# Designing a minibinder for an Acidobacteriota metallopeptidase

A phenylalanine sat at the heart of this site, on a target helix lined with arginines and a tyrosine, next to a second helix bearing leucines and histidines. The target was a metallopeptidase family protein from Acidobacteriota, possibly a single domain of it, and the binder was a helical protein of 63 residues. All structures and effects on binding described here were computed, and none was tested experimentally.

Target sequence: MTRASRIPPREFESLVEEALAAVPERFRRYLENVVVVVEEEPSDEDFGETDTPDDHELFGIFRGAPYFDRQRFISDLPGQIAVFRGPILRSCETRGEAVREIRDTVVHELGHVLGLDDEEMPY

Starting binder: PPEKLADFEFLFRISEFAEKRGPKYAKYGDLIIEMLEQGKSPSEILEDPTIQEGYEEVKKAQQ

Predicted structure:
């Protein structure tokens, strides 16, 4: 049994790439102008941007304008999804749990790419 | 509330199901994308009868 804490940065990056490759083809257009990066820890600004309490872990963040805003308002700047290795590995005991958490994080951040958030809002 | 993102996650799972099962199920994924492009919320999309059919198919597949 491989413990999640033993997943090195390069292997973690490969797991993120696998999660991205599993995204259904129909959703891949929304990631075409999005850079996905692995970062070790969120910053204080990341906690502020997501309204995450400082006693909670933050597994990922989307930075940039949502897809539908970029399509309509002539921005070539890519959006960015950051996946945070430290928080995810601390929350998981096994490699299998880490794989599932990475996949869940990618899907969650794709929702933010599409302009969705964790609060109920009219559309 | 978190259920707005949770509704998106269900739509995402329906799209995963459609892709894995082949062209017969393509209508669910295609409609989800069409409705998102129209600006509908995940909750509104889940209320669509065709999407509800797809949701039931995912539930059956999960056993």
């Amino acid at each position: 049994m491989t413990r999640a804490s033993r997943i090195p940065p390069r292997e973690f990056e490969s797991l993120v790439e696998e999660a991205l490759a599993a995204v259904p083809e129909r959703f891949r257009r929304y990631l075409e102008n999005v850079v996905v990066v692995v970062e070790e820890e969120p910053s204080d600004e990341d906690f502020g941007e997501t309204d995450t309490p400082d006693d909670h872990e933050l597994f990922g963040i989307f930075r940039g304008a949502p897809y539908f805003d970029r399509q309509r308002f002539i921005s070539d700047l890519p959006g960015q999804i950051a996946v945070f290795r430290g928080p995810i590995l601390r929350s998981c005991e096994t490699r299998g749990e880490a794989v599932r958490e990475i996949r869940d994080t990618v899907v969650h951040e794709l929702g933010h790419v599409l302009g969705l958030d964790d609060e109920e809002m009219p559309y | 509330p978190p259920e707005k993102l949770a509704d998106f996650e269900f739509l995402f799972r329906i799209s995963e199901f459609a892709e894995k099962r082949g062209p017969k199920y393509a209508k669910y994924g295609d409609l989800i994308i069409e409705m998102l492009e129209q600006g509908k919320s995940p909750s509104e999309i889940l209320e669509d009868p065709t999407i509800q059919e797809g949701y039931e198919e995912v539930k059956k597949a999960q056993q």

The binder's first helix laid Phe8 and Phe12 against that central phenylalanine, target Phe27, while its second helix faced target Arg26, Arg29 and Tyr30. A script chose the mutations, and each variant was built on and compared with the incumbent, the best design so far. Mutated residues always belong to the binder, and the residues they touch belong to the target.

## P2E + D30E + K60E

Binder Asp30, in helix 2, formed a salt bridge with target Arg26, while Pro2 in the opening loop and Lys60 in helix 4 had no steady partners. Computed binding went down, and the variant could not be placed reliably. Glutamate's extra length may have spoiled the bridge, though the other mutations could also have been responsible.

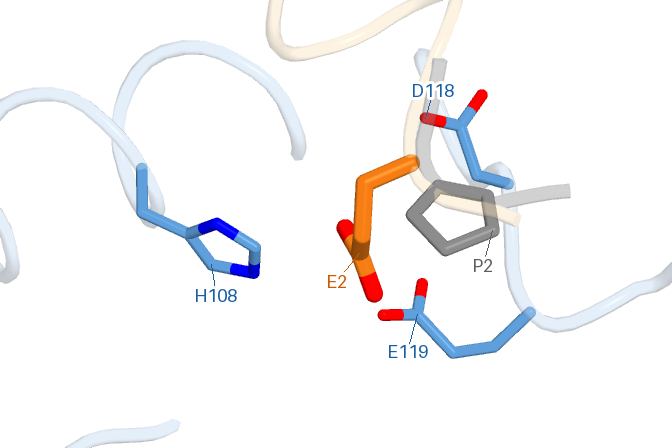
P2E near target His108, Asp118 and Glu119, with the old side chain gray, the new one orange and target residues blue. Dashes in these pictures mark polar contacts in a single prediction; the text goes by what most predictions agree on, which may be fewer bonds.

## P1K + F8V

Pro1 rested on target Glu119, and Phe8 lay among Phe27, Val107, Leu110, Gly111, Leu114 and Leu116. The pair was predicted to be severely damaging. No dependable binding mode emerged, plausibly because valine was too small to fill the hydrophobic pocket.

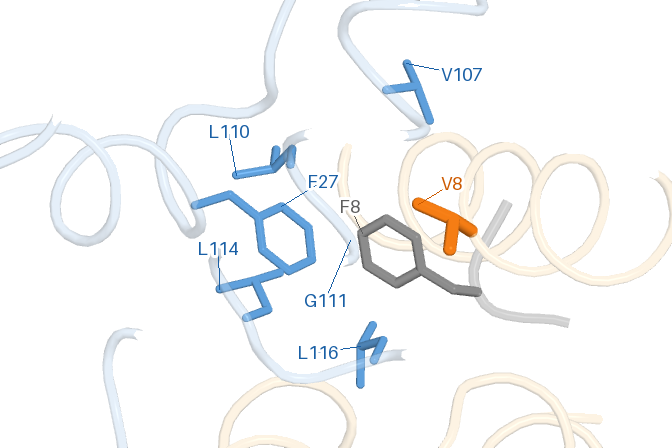
F8V with target Phe27, Val107, Leu110, Gly111, Leu114 and Leu116.

## E19K + S41P

Glu19, in helix 1, leaned on target Pro24 and hydrogen-bonded to the backbone of Glu25; Ser41 sat in a loop without lasting contact. Computed binding fell sharply, leaving the binder's position uncertain. Lysine cannot accept a hydrogen bond as glutamate does, and proline may have distorted the loop.

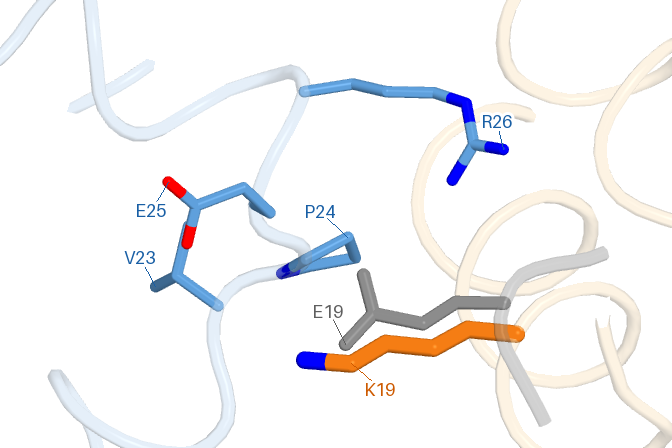
E19K beside target Val23, Pro24, Glu25 and Arg26.

## E16K + G29A

Glu16, in helix 1, lay against target Pro24, and binder Gly29, in helix 2, grazed Arg26. These mutations were expected to hurt, and gave no trustworthy complex. A positive charge near the target's arginines or crowding by the added methyl group could explain this.

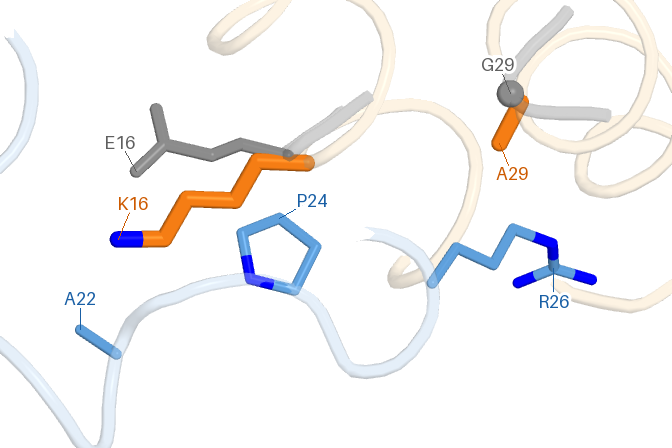
E16K and G29A with target Ala22, Pro24 and Arg26.

## L5M

Leu5, early in helix 1, contacted target Leu116 and Asp118. With methionine there, the modelled interface improved, and this variant became the incumbent. Met5 kept Leu116 and traded Asp118 for His108, Gly111 and His112, while binder Glu9 gained a hydrogen bond to His108. The flexible, unbranched chain probably followed a surface that leucine could not reach.

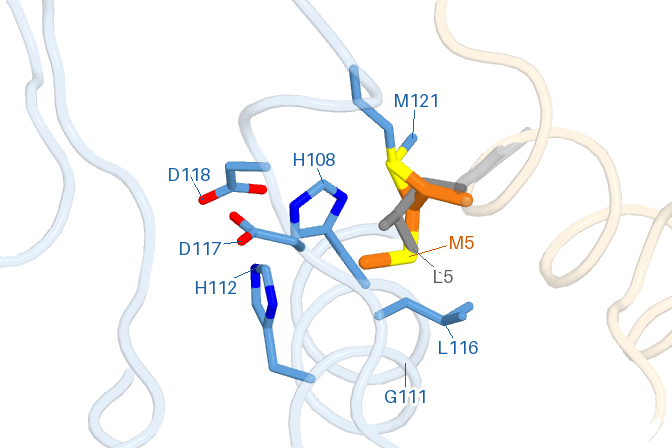
L5M among target His108, Gly111, His112, Leu116, Asp117, Asp118 and Met121.

## K4N + M5Y + F8H

Lys4 brushed target Leu116 and Glu120, Met5 lay against the histidines, and Phe8 filled the hydrophobic pocket. Together the mutations were predicted to weaken binding greatly. The model found no convincing arrangement. Histidine would have put polar atoms in a greasy pocket, and tyrosine may have been too rigid to replace methionine.

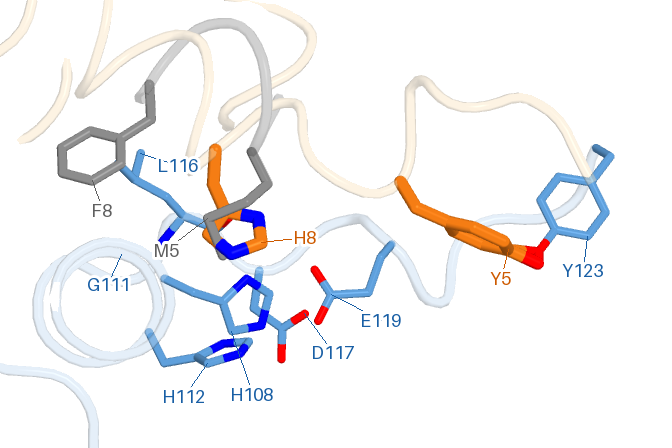
F8H and M5Y with target His108, Gly111, His112, Leu116, Asp117, Glu119 and Tyr123.

## E9Y + F12Y + I32M

Glu9 touched target Val107 and hydrogen-bonded to His108. Phe12 covered Val23, Pro24, Phe27, Val107 and Leu110, while Ile32, in helix 2, only skimmed Phe27. The modelled interface deteriorated. Both tyrosines nevertheless kept the old contacts, with Tyr9 also packing against His108. Met32 settled onto Phe27 as binder Leu36 left it. These contacts did not clearly explain the decline.

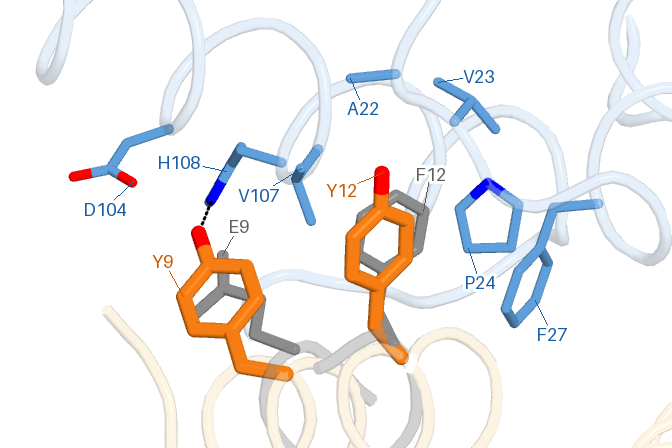
F12Y and E9Y with target Ala22, Val23, Pro24, Phe27, Asp104, Val107 and His108.

## M5F + E19M

Met5 lay along target His108, Gly111, His112 and Leu116, and Glu19 held the backbone of Glu25. Computed binding dropped steeply, with no reliable placement. A ring may again have fitted position 5 poorly, but methionine at 19 also removed the hydrogen-bonding group.

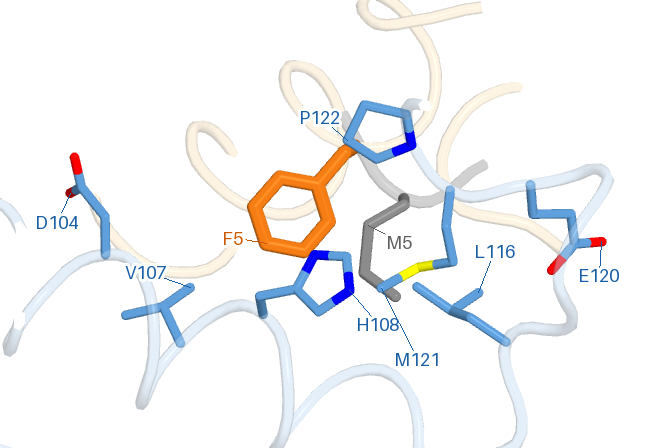
M5F with target Asp104, Val107, His108, Leu116, Glu120, Met121 and Pro122.

## K4N + G29W

Lys4 made only glancing contact with target Leu116 and Glu120, as binder Gly29 did with Arg26. This variant was expected to hurt badly, and its binding mode was unresolved. Tryptophan probably lacked room where glycine had been, although K4N was never tested alone.

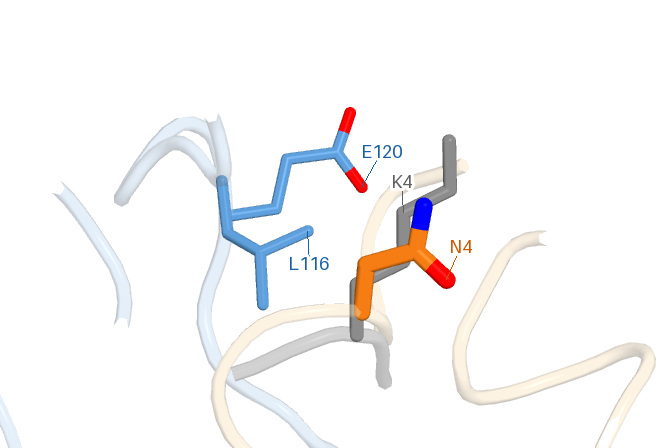
K4N near target Leu116 and Glu120.

## E16Y

Glu16 rested on target Pro24. Tyrosine alone was predicted to weaken binding substantially. It still touched Pro24, but binder Ser15 and Leu36 lost Phe27, and Glu19 released the Glu25 backbone. Ser15 instead hydrogen-bonded to Arg26, and Glu19 formed a salt bridge with it. The bulky ring may have nudged the binder into a poorer fit.

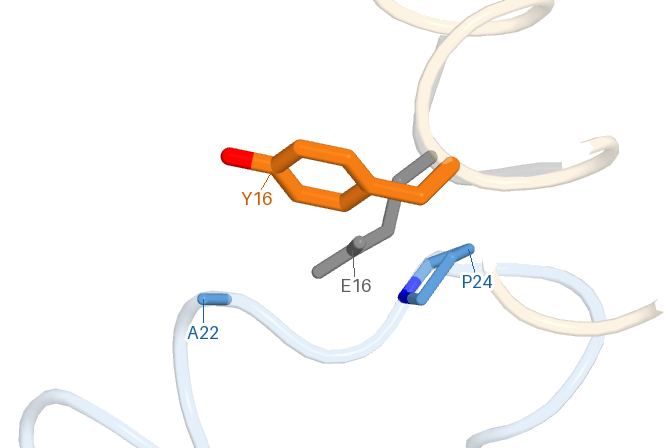
E16Y beside target Ala22 and Pro24.

## P2V + I32F

Pro2 had no steady partner, and Ile32 scarcely reached target Phe27. The modelled interface deteriorated markedly. Val2 stayed unengaged, while Phe32 pressed on Phe27. Binder Ser15, Glu19 and Leu36 shifted their contacts as they had with E16Y, and Arg13 gained a salt bridge to target Asp104. As with methionine, a larger residue at 32 seemed to displace its neighbors from Phe27.

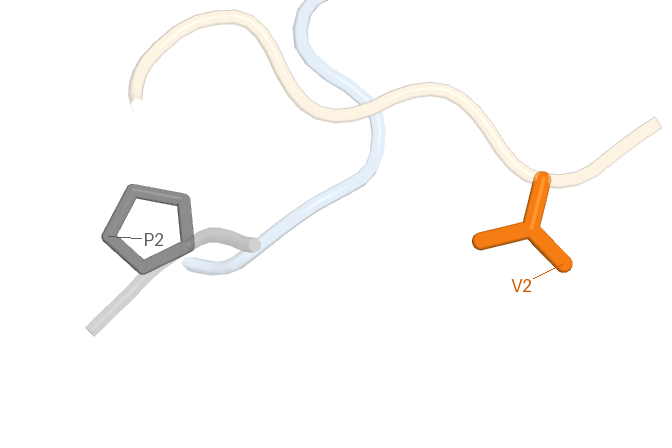
P2V, with the old binder overlaid on the new pose and no target residue close enough to draw.

## F8L + I33V

Phe8 occupied the hydrophobic pocket, and Ile33, in helix 2, lay across target Arg26, Phe27 and Tyr30. Shrinking both was predicted to be highly damaging. No credible complex formed in the model, suggesting that hydrophobicity without enough volume was insufficient at one or both positions.

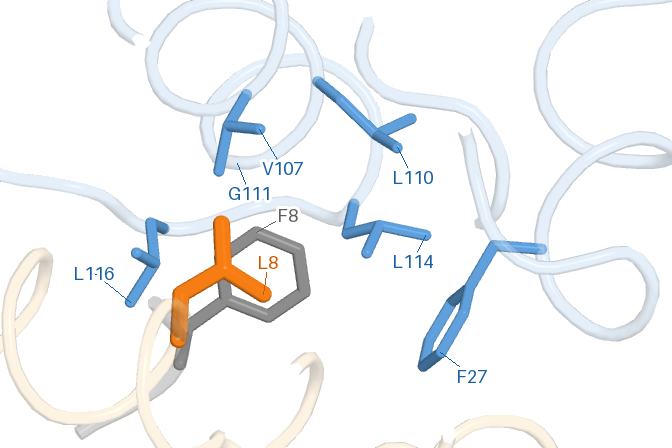
F8L with target Phe27, Val107, Leu110, Gly111, Leu114 and Leu116.

## K4R

Lys4 lightly touched target Leu116 and Glu120. Arginine was predicted to be tolerated, with computed binding essentially unchanged, so the incumbent stayed. Arg4 merely brushed Glu119, consistent with a peripheral position where either positive residue would serve.

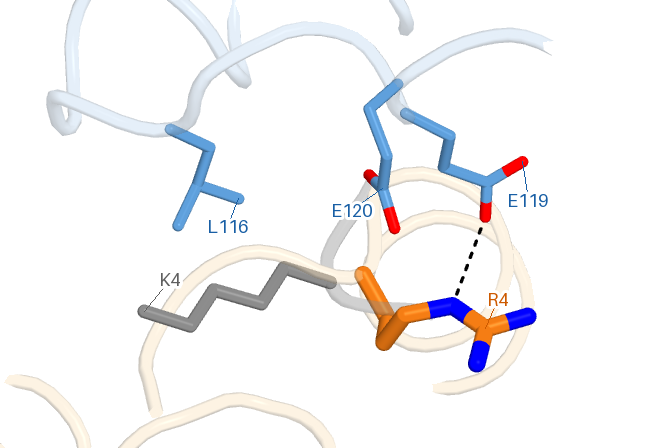
K4R near target Leu116, Glu119 and Glu120.

## F12Y + R13K

Phe12 spanned target Val23, Pro24, Phe27, Val107 and Leu110, whereas Arg13 had no lasting contact. Computed binding went up, and both mutations were carried forward. Tyr12 kept the same partners and Lys13 remained free, so the contacts did not explain the gain. The result did suggest that F12Y's companions had caused the earlier decline.

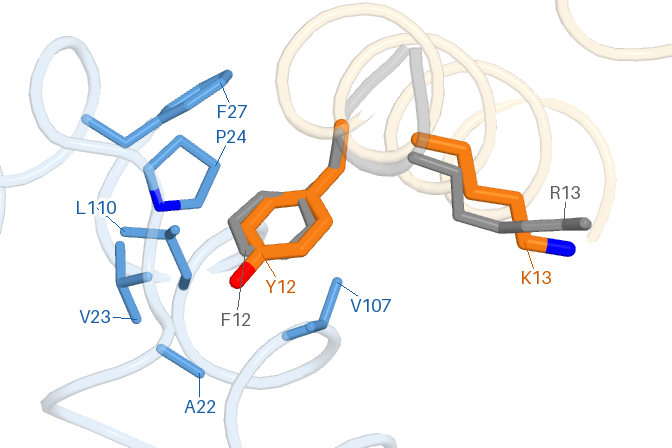
F12Y and R13K with target Ala22, Val23, Pro24, Phe27, Val107 and Leu110.

## S15V + E37D

Ser15, in helix 1, touched target Phe27. Glu37, in helix 2, formed a salt bridge with Arg29, hydrogen-bonded to Tyr30 and packed against Tyr30 and Phe68. The pair was predicted to strengthen binding and joined the incumbent.

Val15 contacted Pro24, Arg26 and Phe27, while Asp37 kept both polar interactions but gave up the packing. Binder Glu19 gained contact with Glu25, and Leu36 lost Phe27. Valine's added nonpolar surface was a plausible benefit, though neither mutation was isolated.

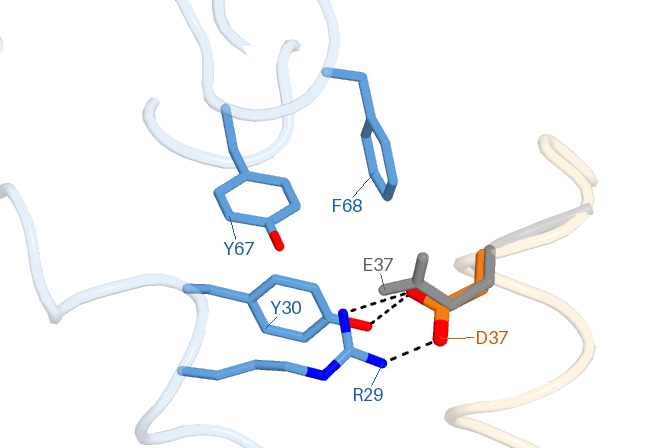
E37D with target Arg29, Tyr30, Tyr67 and Phe68.

## E3S + E9K + F10I

Glu3, in the opening loop, grazed target Met121; Glu9 hydrogen-bonded to His108; and Phe10 had no steady partner. The combination was predicted to be advantageous and became the incumbent.

Lys9 kept a hydrogen bond to His108 and also packed against it, while Ser3 and Ile10 made no lasting contacts. Binder Glu19 gained a salt bridge and a backbone hydrogen bond with target Arg26, as binder Ala26 lost its backbone bond to that residue. Removing negative charge near the target's acidic loop may have helped, but the credit could not be divided.

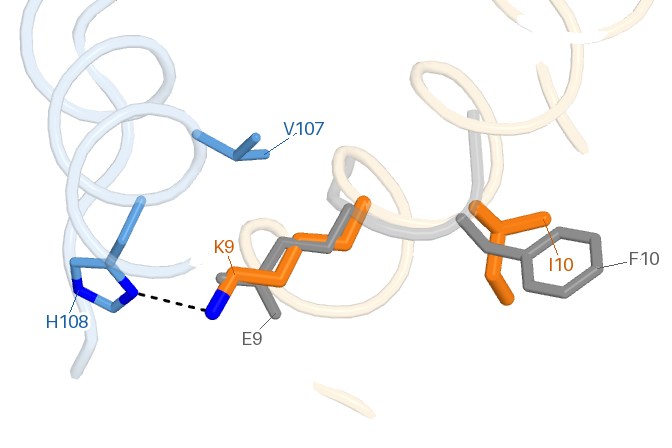
E9K and F10I with target Val107 and His108.

## K4R + Y12D + P42Q

Lys4 skimmed target Leu116, Tyr12 covered Pro24, Phe27, Val107 and Leu110, and Pro42, in helix 3, rested on Leu116. Computed binding plunged, and no dependable pose remained. Since K4R had been tolerated earlier, the likelier causes were aspartate's charge on a hydrophobic patch or the loss of the proline.

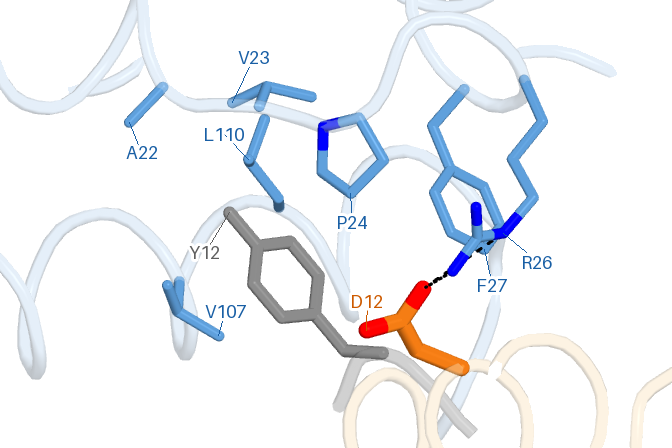
Y12D with target Ala22, Val23, Pro24, Arg26, Phe27, Val107 and Leu110.

## The final design

The best design combined E3S + L5M + E9K + F10I + F12Y + R13K + S15V + E37D. Its computed binding was far better than that of the starting design, and its interface was modelled with confidence.

Final binder: PPSKMADFKILYKIVEFAEKRGPKYAKYGDLIIEMLDQGKSPSEILEDPTIQEGYEEVKKAQQ

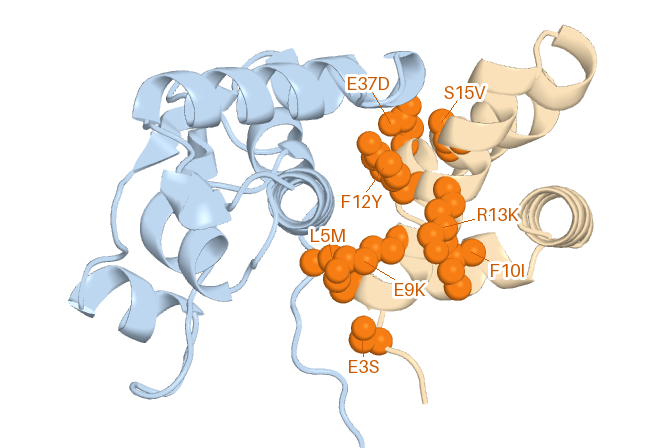
The final complex, with the target pale blue, the binder pale orange and side chains that differ from the start shown as orange spheres.

## What this target wants

The predictions favored a closely fitted hydrophobic center around target Phe27: binder phenylalanine at 8, an aromatic ring at 12, valine at 15 and isoleucine at 33. Flexible methionine at 5 suited the surface by target His108 and His112, and was the only improvement traced to a single mutation. Binder Lys9 against His108 and Pro42 against Leu116 completed that side.

At the rim, the models favored acidic binder residues, with Glu19 and Asp30 pairing with target Arg26, and Asp37 holding Arg29 and Tyr30. Binder Glu16 was best left against Pro24.

The predictions argued against tyrosine at binder position 16. With less certainty, because the mutations came in groups, they also disfavored smaller or more polar residues at 8, a charge at 12, rings at 5, extra bulk at 29 or 32, and loss of the acid at 19. New contacts alone were a poor guide, since several variants gained them while computed binding fell.